User: The target is a DUF1508 domain-containing protein from Gammaproteobacteria.

Target sequence: MAATFELKTTPEQQFHFTLVDTDGIDLLIGGEYPSRQEAEQAISEVRTGSLMGHLIAAGKVPAGDSFFVIKNGGGEIIAKSQLFSSQMEFDSSLHQVKDNACVAEITDLTTGS

Starting antibody Fv, numbered sequentially along each chain: VH: QVQLQESGPGLVKPSETLSLTCTVSGFSMRIIDFHWVRQAPGKGLEWLGVIYGNGTTTYNTPFTSRLTISVDTSKNQFSLKLSSVTAADTAVYYCARSLIDPIDHWGQGTLVTVSS VL: EIVLTQSPDFQSVTPKEKVTITCRASQSVDTNLHWYQQKPDQSPKLLIKHASTLASGIPSRFSGSGSGTDFTLTINSLEAEDAATYYCQQDFDYPYTFGQGTKLEIK

Predicted complex (target, then binder):
Amino acid sequence: MAATFELKTTPEQQFHFTLVDTDGIDLLIGGEYPSRQEAEQAISEVRTGSLMGHLIAAGKVPAGDSFFVIKNGGGEIIAKSQLFSSQMEFDSSLHQVKDNACVAEITDLTTGS
Amino acid sequence: QVQLQESGPGLVKPSETLSLTCTVSGFSMRIIDFHWVRQAPGKGLEWLGVIYGNGTTTYNTPFTSRLTISVDTSKNQFSLKLSSVTAADTAVYYCARSLIDPIDHWGQGTLVTVSS
Amino acid sequence: EIVLTQSPDFQSVTPKEKVTITCRASQSVDTNLHWYQQKPDQSPKLLIKHASTLASGIPSRFSGSGSGTDFTLTINSLEAEDAATYYCQQDFDYPYTFGQGTKLEIK
């Protein structure tokens, strides 16, 4: 399944990205960045981190739903998945990220801002 | 702009239910975690709980039996209900949001007084 | 539950001086420690995220440091507008908790 980074602006003139699958489902949610360059650097770090198991970590919320995060080389969390109530959905989504994030292209949606 | 605005009654009687709504504008509710935080007069900040994009909630331990946080995406709103209030629940209530942590946007706050 | 203890509770400070506020966690929170400024009758405002990263739009006179259990917020040259209450907050583990606050006043 292919995936694409969507790059957007926020109303406060920050930059934000998500990694989405072909159905528009959010695989990863990025932060907010003061410049396009910083957002694109974070995307580059997500591509790298998705290939490296020690930069991927799993977590759970108290209700038991699980998520995963991508870290940069300095250990900072740079992207976070949605919550999964099913281990099957968690595993499938993580697999898609590991397979596709490193090669995902950027769709520039900032012109709508 | 991303904006969060609390609304609801400023006065609630003891034993009744405190009910507040937060209206969200400027960003998609699907990818944001929404929090309620309160502050008793002259006191510090107290985290009450969070609702995630999938509708799951996590509540601070003292509130698990009395607190309900819910979302209505059709109205761009999320809400708080706190049952069986006492004077100890008098506080300014803030709605807030986080994207990939930490909480980075706060509403203006609304004072709720619990008094007979 | 992770308890955050700030020091001092209150400090009266002369403009242009350096101010240091500490936050101690009852157990390690790695770098999941954030600082907020709250001016009278206002909402909290994020200053420092992840122990040391300056939030967008925050003046460079603010800085943060630490990891694990011991954290510091520093204001290198205090301005009059910095009179406020400062809170540390952790999101390492649920429930999220805040320090009790440090109130700074201008002499």

Advisor: Every structure and binding outcome here is a computed prediction, not a measurement.

User: Take L:aspartate 91 to serine, with L: marking the light chain, H: the heavy, and target residues unprefixed. The aspartate has no stable target contact. Would this mutant lose grip?

Advisor: No, its predicted grip tightens. Serine makes no stable contact either, so the contacts don't explain the gain. This mutant becomes the template, the best design so far, on which substitutions are made.

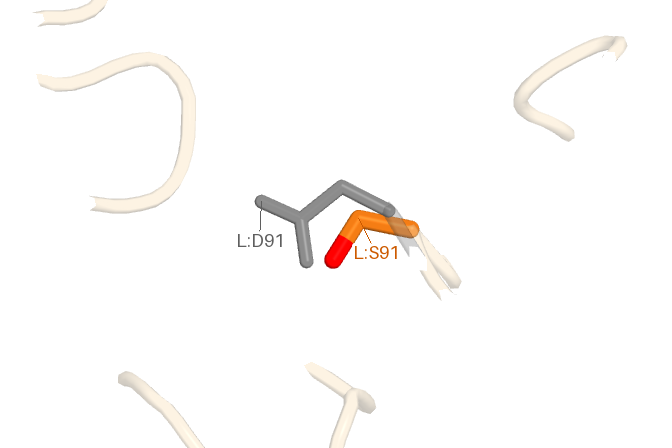
L:aspartate 91 to serine, old side chain gray and new orange, with no target residue (otherwise blue) near enough to draw. In every panel, a dashed line is a polar contact in that particular model; the text goes by what most predictions agree on, which may be fewer bonds.

User: H:Gly53 also lacks a steady contact. Does H:glycine 53 to serine reduce affinity?

Advisor: No, predicted affinity is about the same, and the template stays. Serine finds no steady partner, though contacts elsewhere shift.

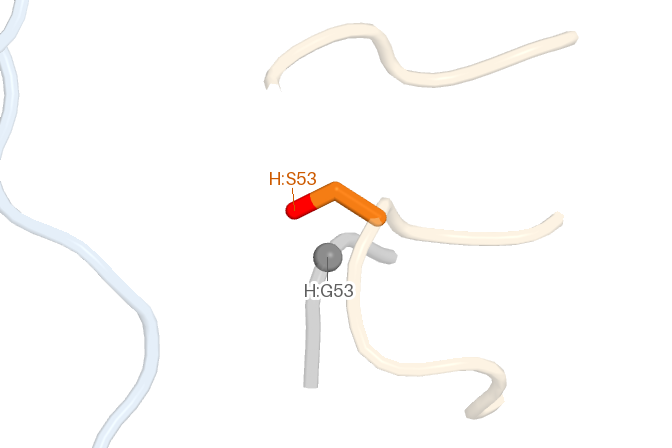
H:glycine 53 to serine, with no target residue close enough to show.

User: H:Ile31 rests against His16 and Ile29, while H:Asp101 has no regular partner. Does H:isoleucine 31 to asparagine with H:aspartate 101 to serine lose or gain affinity?

Advisor: It gains predicted affinity and becomes the template. H:Asn31 keeps Ile29 and hydrogen-bonds to Asp26, H:Ser101 grazes Ile77, and L:Thr31 bonds to the Gly75 backbone. The added polar contacts may help, but this mutant cannot separate the two substitutions.

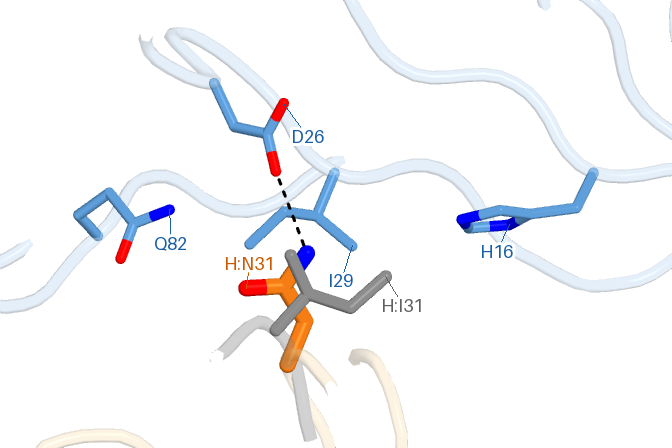
H:isoleucine 31 to asparagine, with target His16, Asp26, Ile29 and Gln82.

User: H:Ile100 nestles against Ile29, Gly30, Gly31, Ile78 and Lys80. Would H:isoleucine 100 to serine loosen the grip?

Advisor: Yes, the modelled grip loosens greatly, so isoleucine stays. Serine contacts only Ala79, and is probably too small and polar to cover this patch.

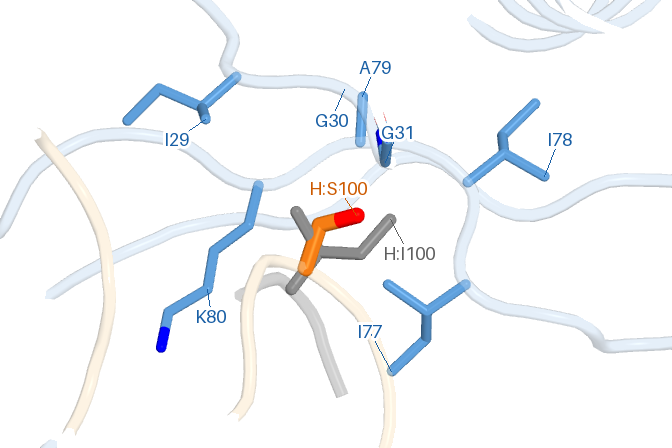
H:isoleucine 100 to serine, with target Ile29 to Gly31 and Ile77 to Lys80.

User: Consider H:glycine 53 to serine, L:serine 52 to asparagine and L:serine 91 to aspartate together. Of the old residues, only L:Ser52 reaches the target, brushing Gly74. Does this reduce affinity?

Advisor: No, it raises predicted affinity, and all three enter the template. L:Asn52 hydrogen-bonds to the Gly74 backbone, H:Ser53 grazes Gln82, and the restored L:Asp91 has no steady contact. Asparagine's longer reach is a plausible cause, though it is not isolated here.

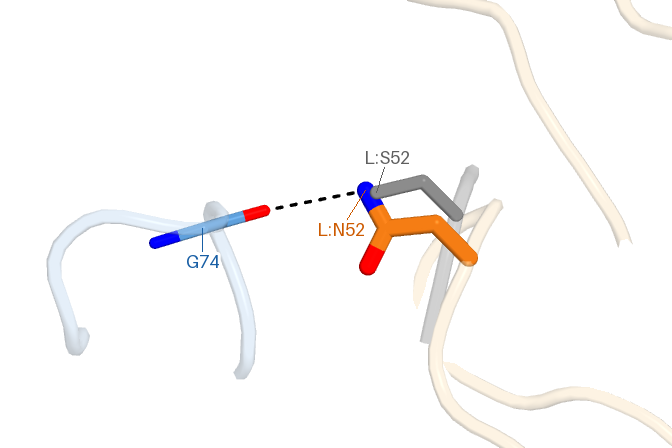
L:serine 52 to asparagine, with target Gly74.

User: H:Ile100 now contacts Ile29, Gly30, Ile78 and Lys80. Does H:isoleucine 100 to leucine lose or gain affinity?

Advisor: Neither, by prediction, so the template is unchanged. Leucine covers Gly30, Gly31 and Ile77 through Lys80, suggesting that a differently branched hydrophobic side chain serves equally well.

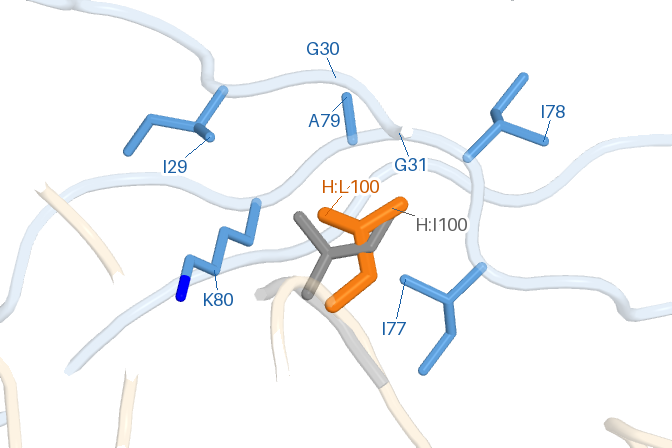
H:isoleucine 100 to leucine, with target Ile29 to Gly31 and Ile77 to Lys80.

User: H:Asn31 bonds to Asp26 and Gln82 and touches Ile29, H:Ser101 grazes Ile77, and L:Thr31 bonds to the Gly75 backbone. Would combining H:asparagine 31 to glycine, H:serine 101 to aspartate and L:threonine 31 to asparagine cost grip?

Advisor: Yes, the predicted grip is far looser, and the template stands. H:Gly31 makes only a backbone hydrogen bond to Lys80, the other two lose steady contact, and the salt bridge from L:Lys49 to Glu76 disappears. Losing polar contacts on both chains probably hurts, but no single substitution can be blamed.

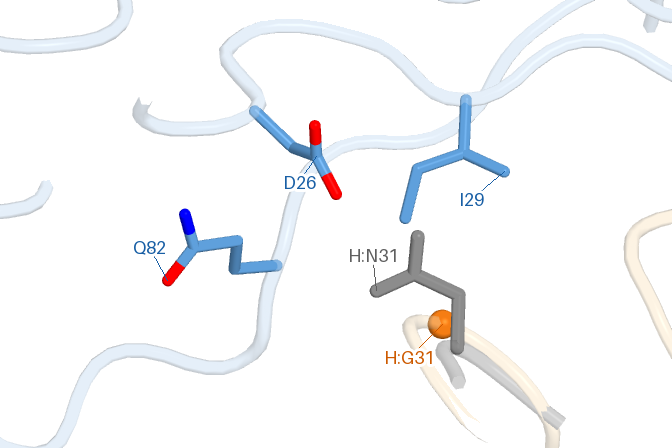
H:asparagine 31 to glycine, with target Asp26, Ile29 and Gln82.

User: H:Gly26 only skims Pro11. Does H:glycine 26 to glutamate reduce affinity?

Advisor: No, computed affinity stays about level, and glycine is kept. Glutamate merely brushes Pro11 and Glu12, so it seems too peripheral to matter.

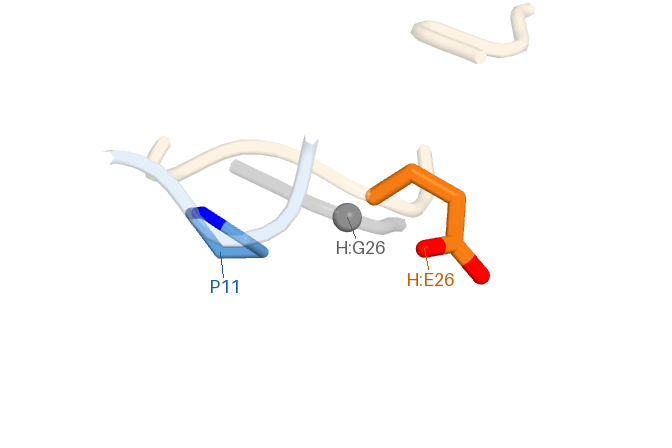
H:glycine 26 to glutamate, with target Pro11.

User: H:Tyr52 lies against Val61 and Leu83. Is affinity lost or gained with H:tyrosine 52 to tryptophan?

Advisor: Neither is predicted, so tyrosine stays. Tryptophan meets the same two residues, and either aromatic ring apparently covers this hydrophobic spot.

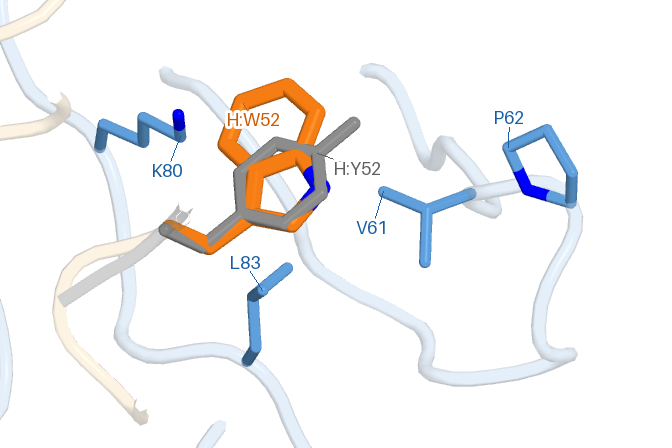
H:tyrosine 52 to tryptophan, with target Val61, Pro62, Lys80 and Leu83.

User: H:Thr58 touches Pro62, L:Thr31 bonds to the Gly75 backbone, and L:His50 leans on Glu76 and Ile77. Would a mutant with H:threonine 58 to leucine, L:threonine 31 to tyrosine and L:histidine 50 to asparagine lose grip?

Advisor: Yes, its modelled grip loosens sharply, and none is kept. H:Leu58 spreads over Val61, Pro62 and Ala63, but L:Tyr31 touches Gly75 without the hydrogen bond, and L:Asn50 retains only Glu76. The light-chain losses may outweigh the extra packing, though each substitution's share is unknown.

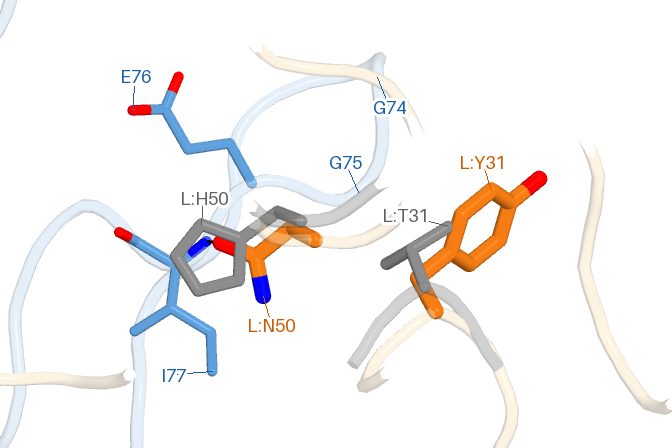
L:histidine 50 to asparagine and L:threonine 31 to tyrosine, with target Gly74 to Ile77.

User: H:Asn54 bonds to Asp65 and touches Leu83, H:Arg97 forms a salt bridge with Glu32, and L:Asp30 grazes Lys71. Do H:asparagine 54 to aspartate, H:arginine 97 to leucine and L:aspartate 30 to threonine together reduce affinity?

Advisor: Yes, they reduce predicted affinity, so the template holds. H:Asp54 puts a negative charge beside Asp65, H:Leu97 loses the salt bridge, and L:Thr30 still grazes Lys71. A poorer charge match with the target's acidic residues is the likely combined cause.

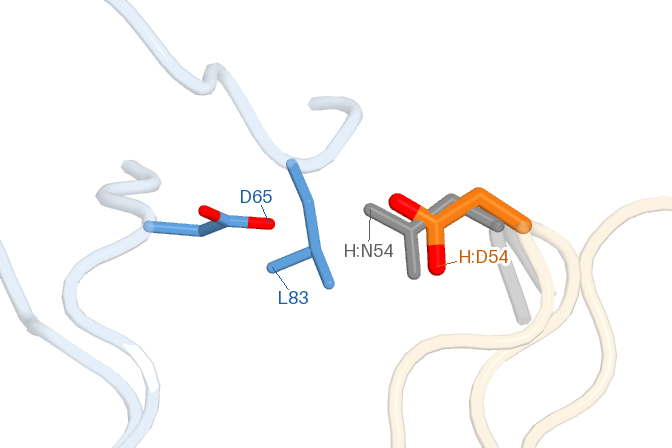
H:asparagine 54 to aspartate, with target Asp65 and Leu83.

User: H:Tyr52 covers Val61 and Leu83, L:Asn32 skims Lys71 and Ile77, and L:Ser56 skims Gln14 and Pro34. Does combining H:tyrosine 52 to tryptophan, L:asparagine 32 to aspartate and L:serine 56 to threonine lose or gain affinity?

Advisor: Neither gain nor loss is expected, and the template remains. L:Thr56 settles against Pro34 while the other two keep their partners, probably too little change to register.

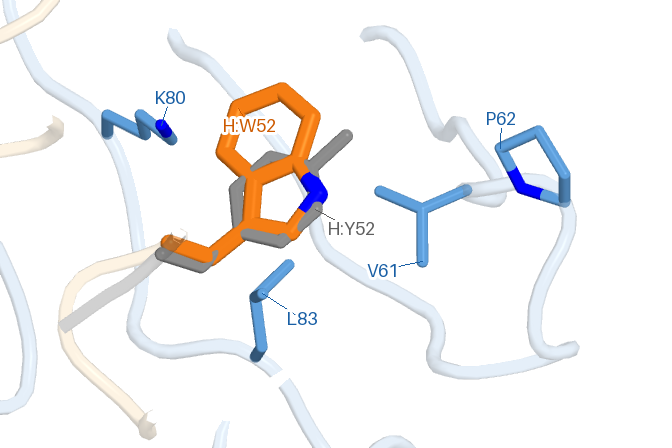
H:tyrosine 52 to tryptophan in this combination, with target Val61, Pro62, Lys80 and Leu83.

User: H:Ser101 brushes Ile77, and L:Asn52 bonds to the Gly74 backbone. Would H:serine 101 to aspartate with L:asparagine 52 to serine weaken the grip?

Advisor: Yes, the predicted grip weakens, so neither is adopted. Both positions lose steady contact. The missing hydrogen bond, the added charge or both could be responsible.

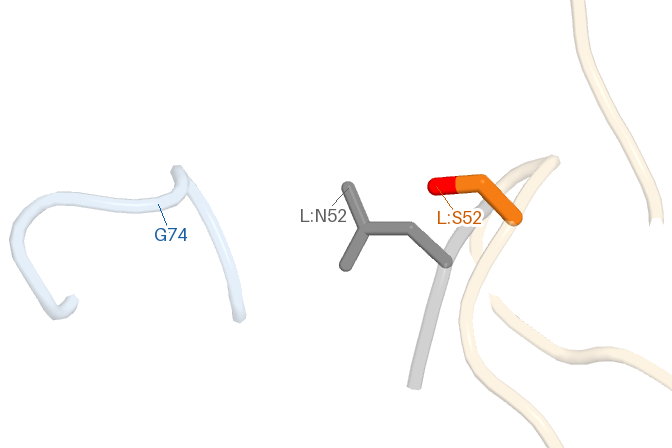
L:asparagine 52 to serine, with target Gly74.

User: H:Asn31 bonds to Asp26 and Gln82 and rests on Ile29. Does H:asparagine 31 to isoleucine alone reduce affinity?

Advisor: Yes, computed affinity falls, and asparagine stays. Isoleucine keeps Ile29 but cannot make either hydrogen bond. This isolates the position and suggests that those bonds are what asparagine contributes.

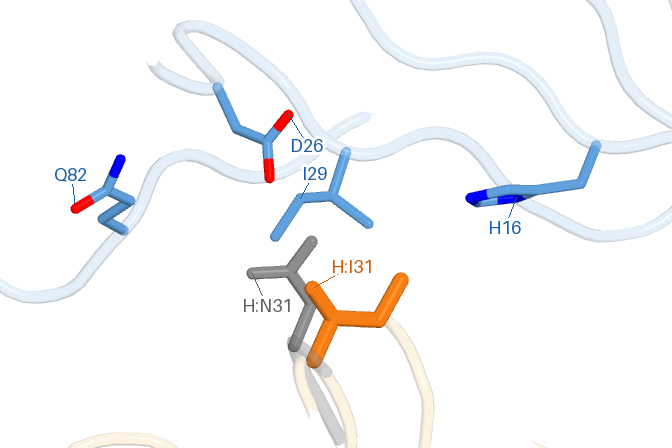
H:asparagine 31 to isoleucine, with target His16, Asp26, Ile29 and Gln82.

User: H:Ile100 sits against Ile29, Gly30, Ile78 and Lys80. Does H:isoleucine 100 to valine lose or gain affinity?

Advisor: Neither, in the predictions, so isoleucine remains. Valine contacts Gly30, Ile77, Ala79 and Lys80. Alongside leucine and serine, this suggests that hydrophobic character matters more than exact shape.

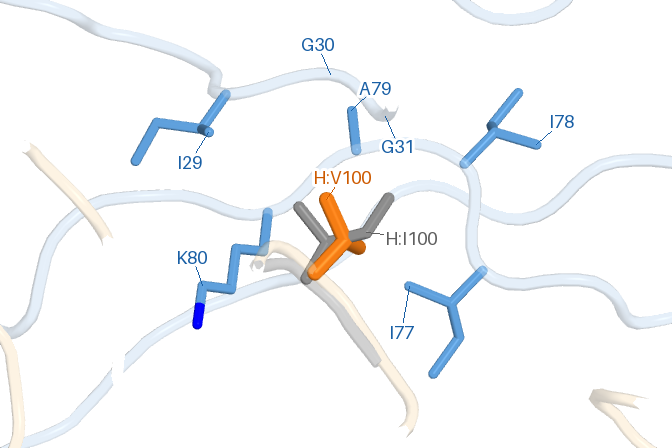
H:isoleucine 100 to valine, with target Ile29 to Gly31 and Ile77 to Lys80.

User: Which design is best overall?

Advisor: The current template, which has a confidently modelled interface and is predicted to bind far better than the start. It carries H:isoleucine 31 to asparagine, H:glycine 53 to serine, H:aspartate 101 to serine and L:serine 52 to asparagine.

Its sequence: VH: QVQLQESGPGLVKPSETLSLTCTVSGFSMRNIDFHWVRQAPGKGLEWLGVIYSNGTTTYNTPFTSRLTISVDTSKNQFSLKLSSVTAADTAVYYCARSLISPIDHWGQGTLVTVSS VL: EIVLTQSPDFQSVTPKEKVTITCRASQSVDTNLHWYQQKPDQSPKLLIKHANTLASGIPSRFSGSGSGTDFTLTINSLEAEDAATYYCQQDFDYPYTFGQGTKLEIK

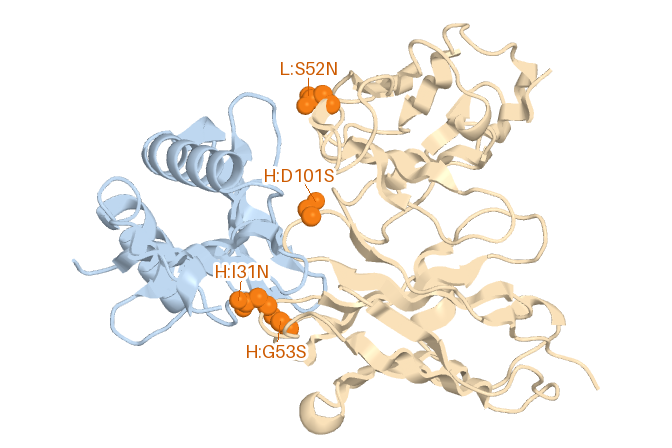
The whole final complex, target pale blue and binder pale orange, with side chains that differ from the start as orange spheres.

User: What does this target want from a binder?

Advisor: The predictions favor hydrophobic packing supported by polar contacts. H:Leu99 and H:Ile100 cover the surface around Ile29, and isoleucine, leucine or valine suits H:100. Tyrosine or tryptophan at H:52 covers Val61 and Leu83. At H:31, asparagine is preferred, probably for its bonds to Asp26 and Gln82.

Less directly, the combined mutants favor H:Asn54 beside Asp65, positive H:Arg97 against Glu32, and neutral serine at H:101. They also favor L:Thr31 and L:Asn52 bonding to the backbone at Gly75 and Gly74, with L:His50 against Glu76 and Ile77. Salt bridges from H:Arg30 to Asp26, H:Asp33 to Lys80 and L:Lys49 to Glu76 appear in the model, but no mutant substitutes those residues.

The predictions argue against a small polar residue at H:100 and, more tentatively, against a negative charge beside Asp65, removing the bridge to Glu32, or giving up the light chain's hydrogen bonds to the target backbone.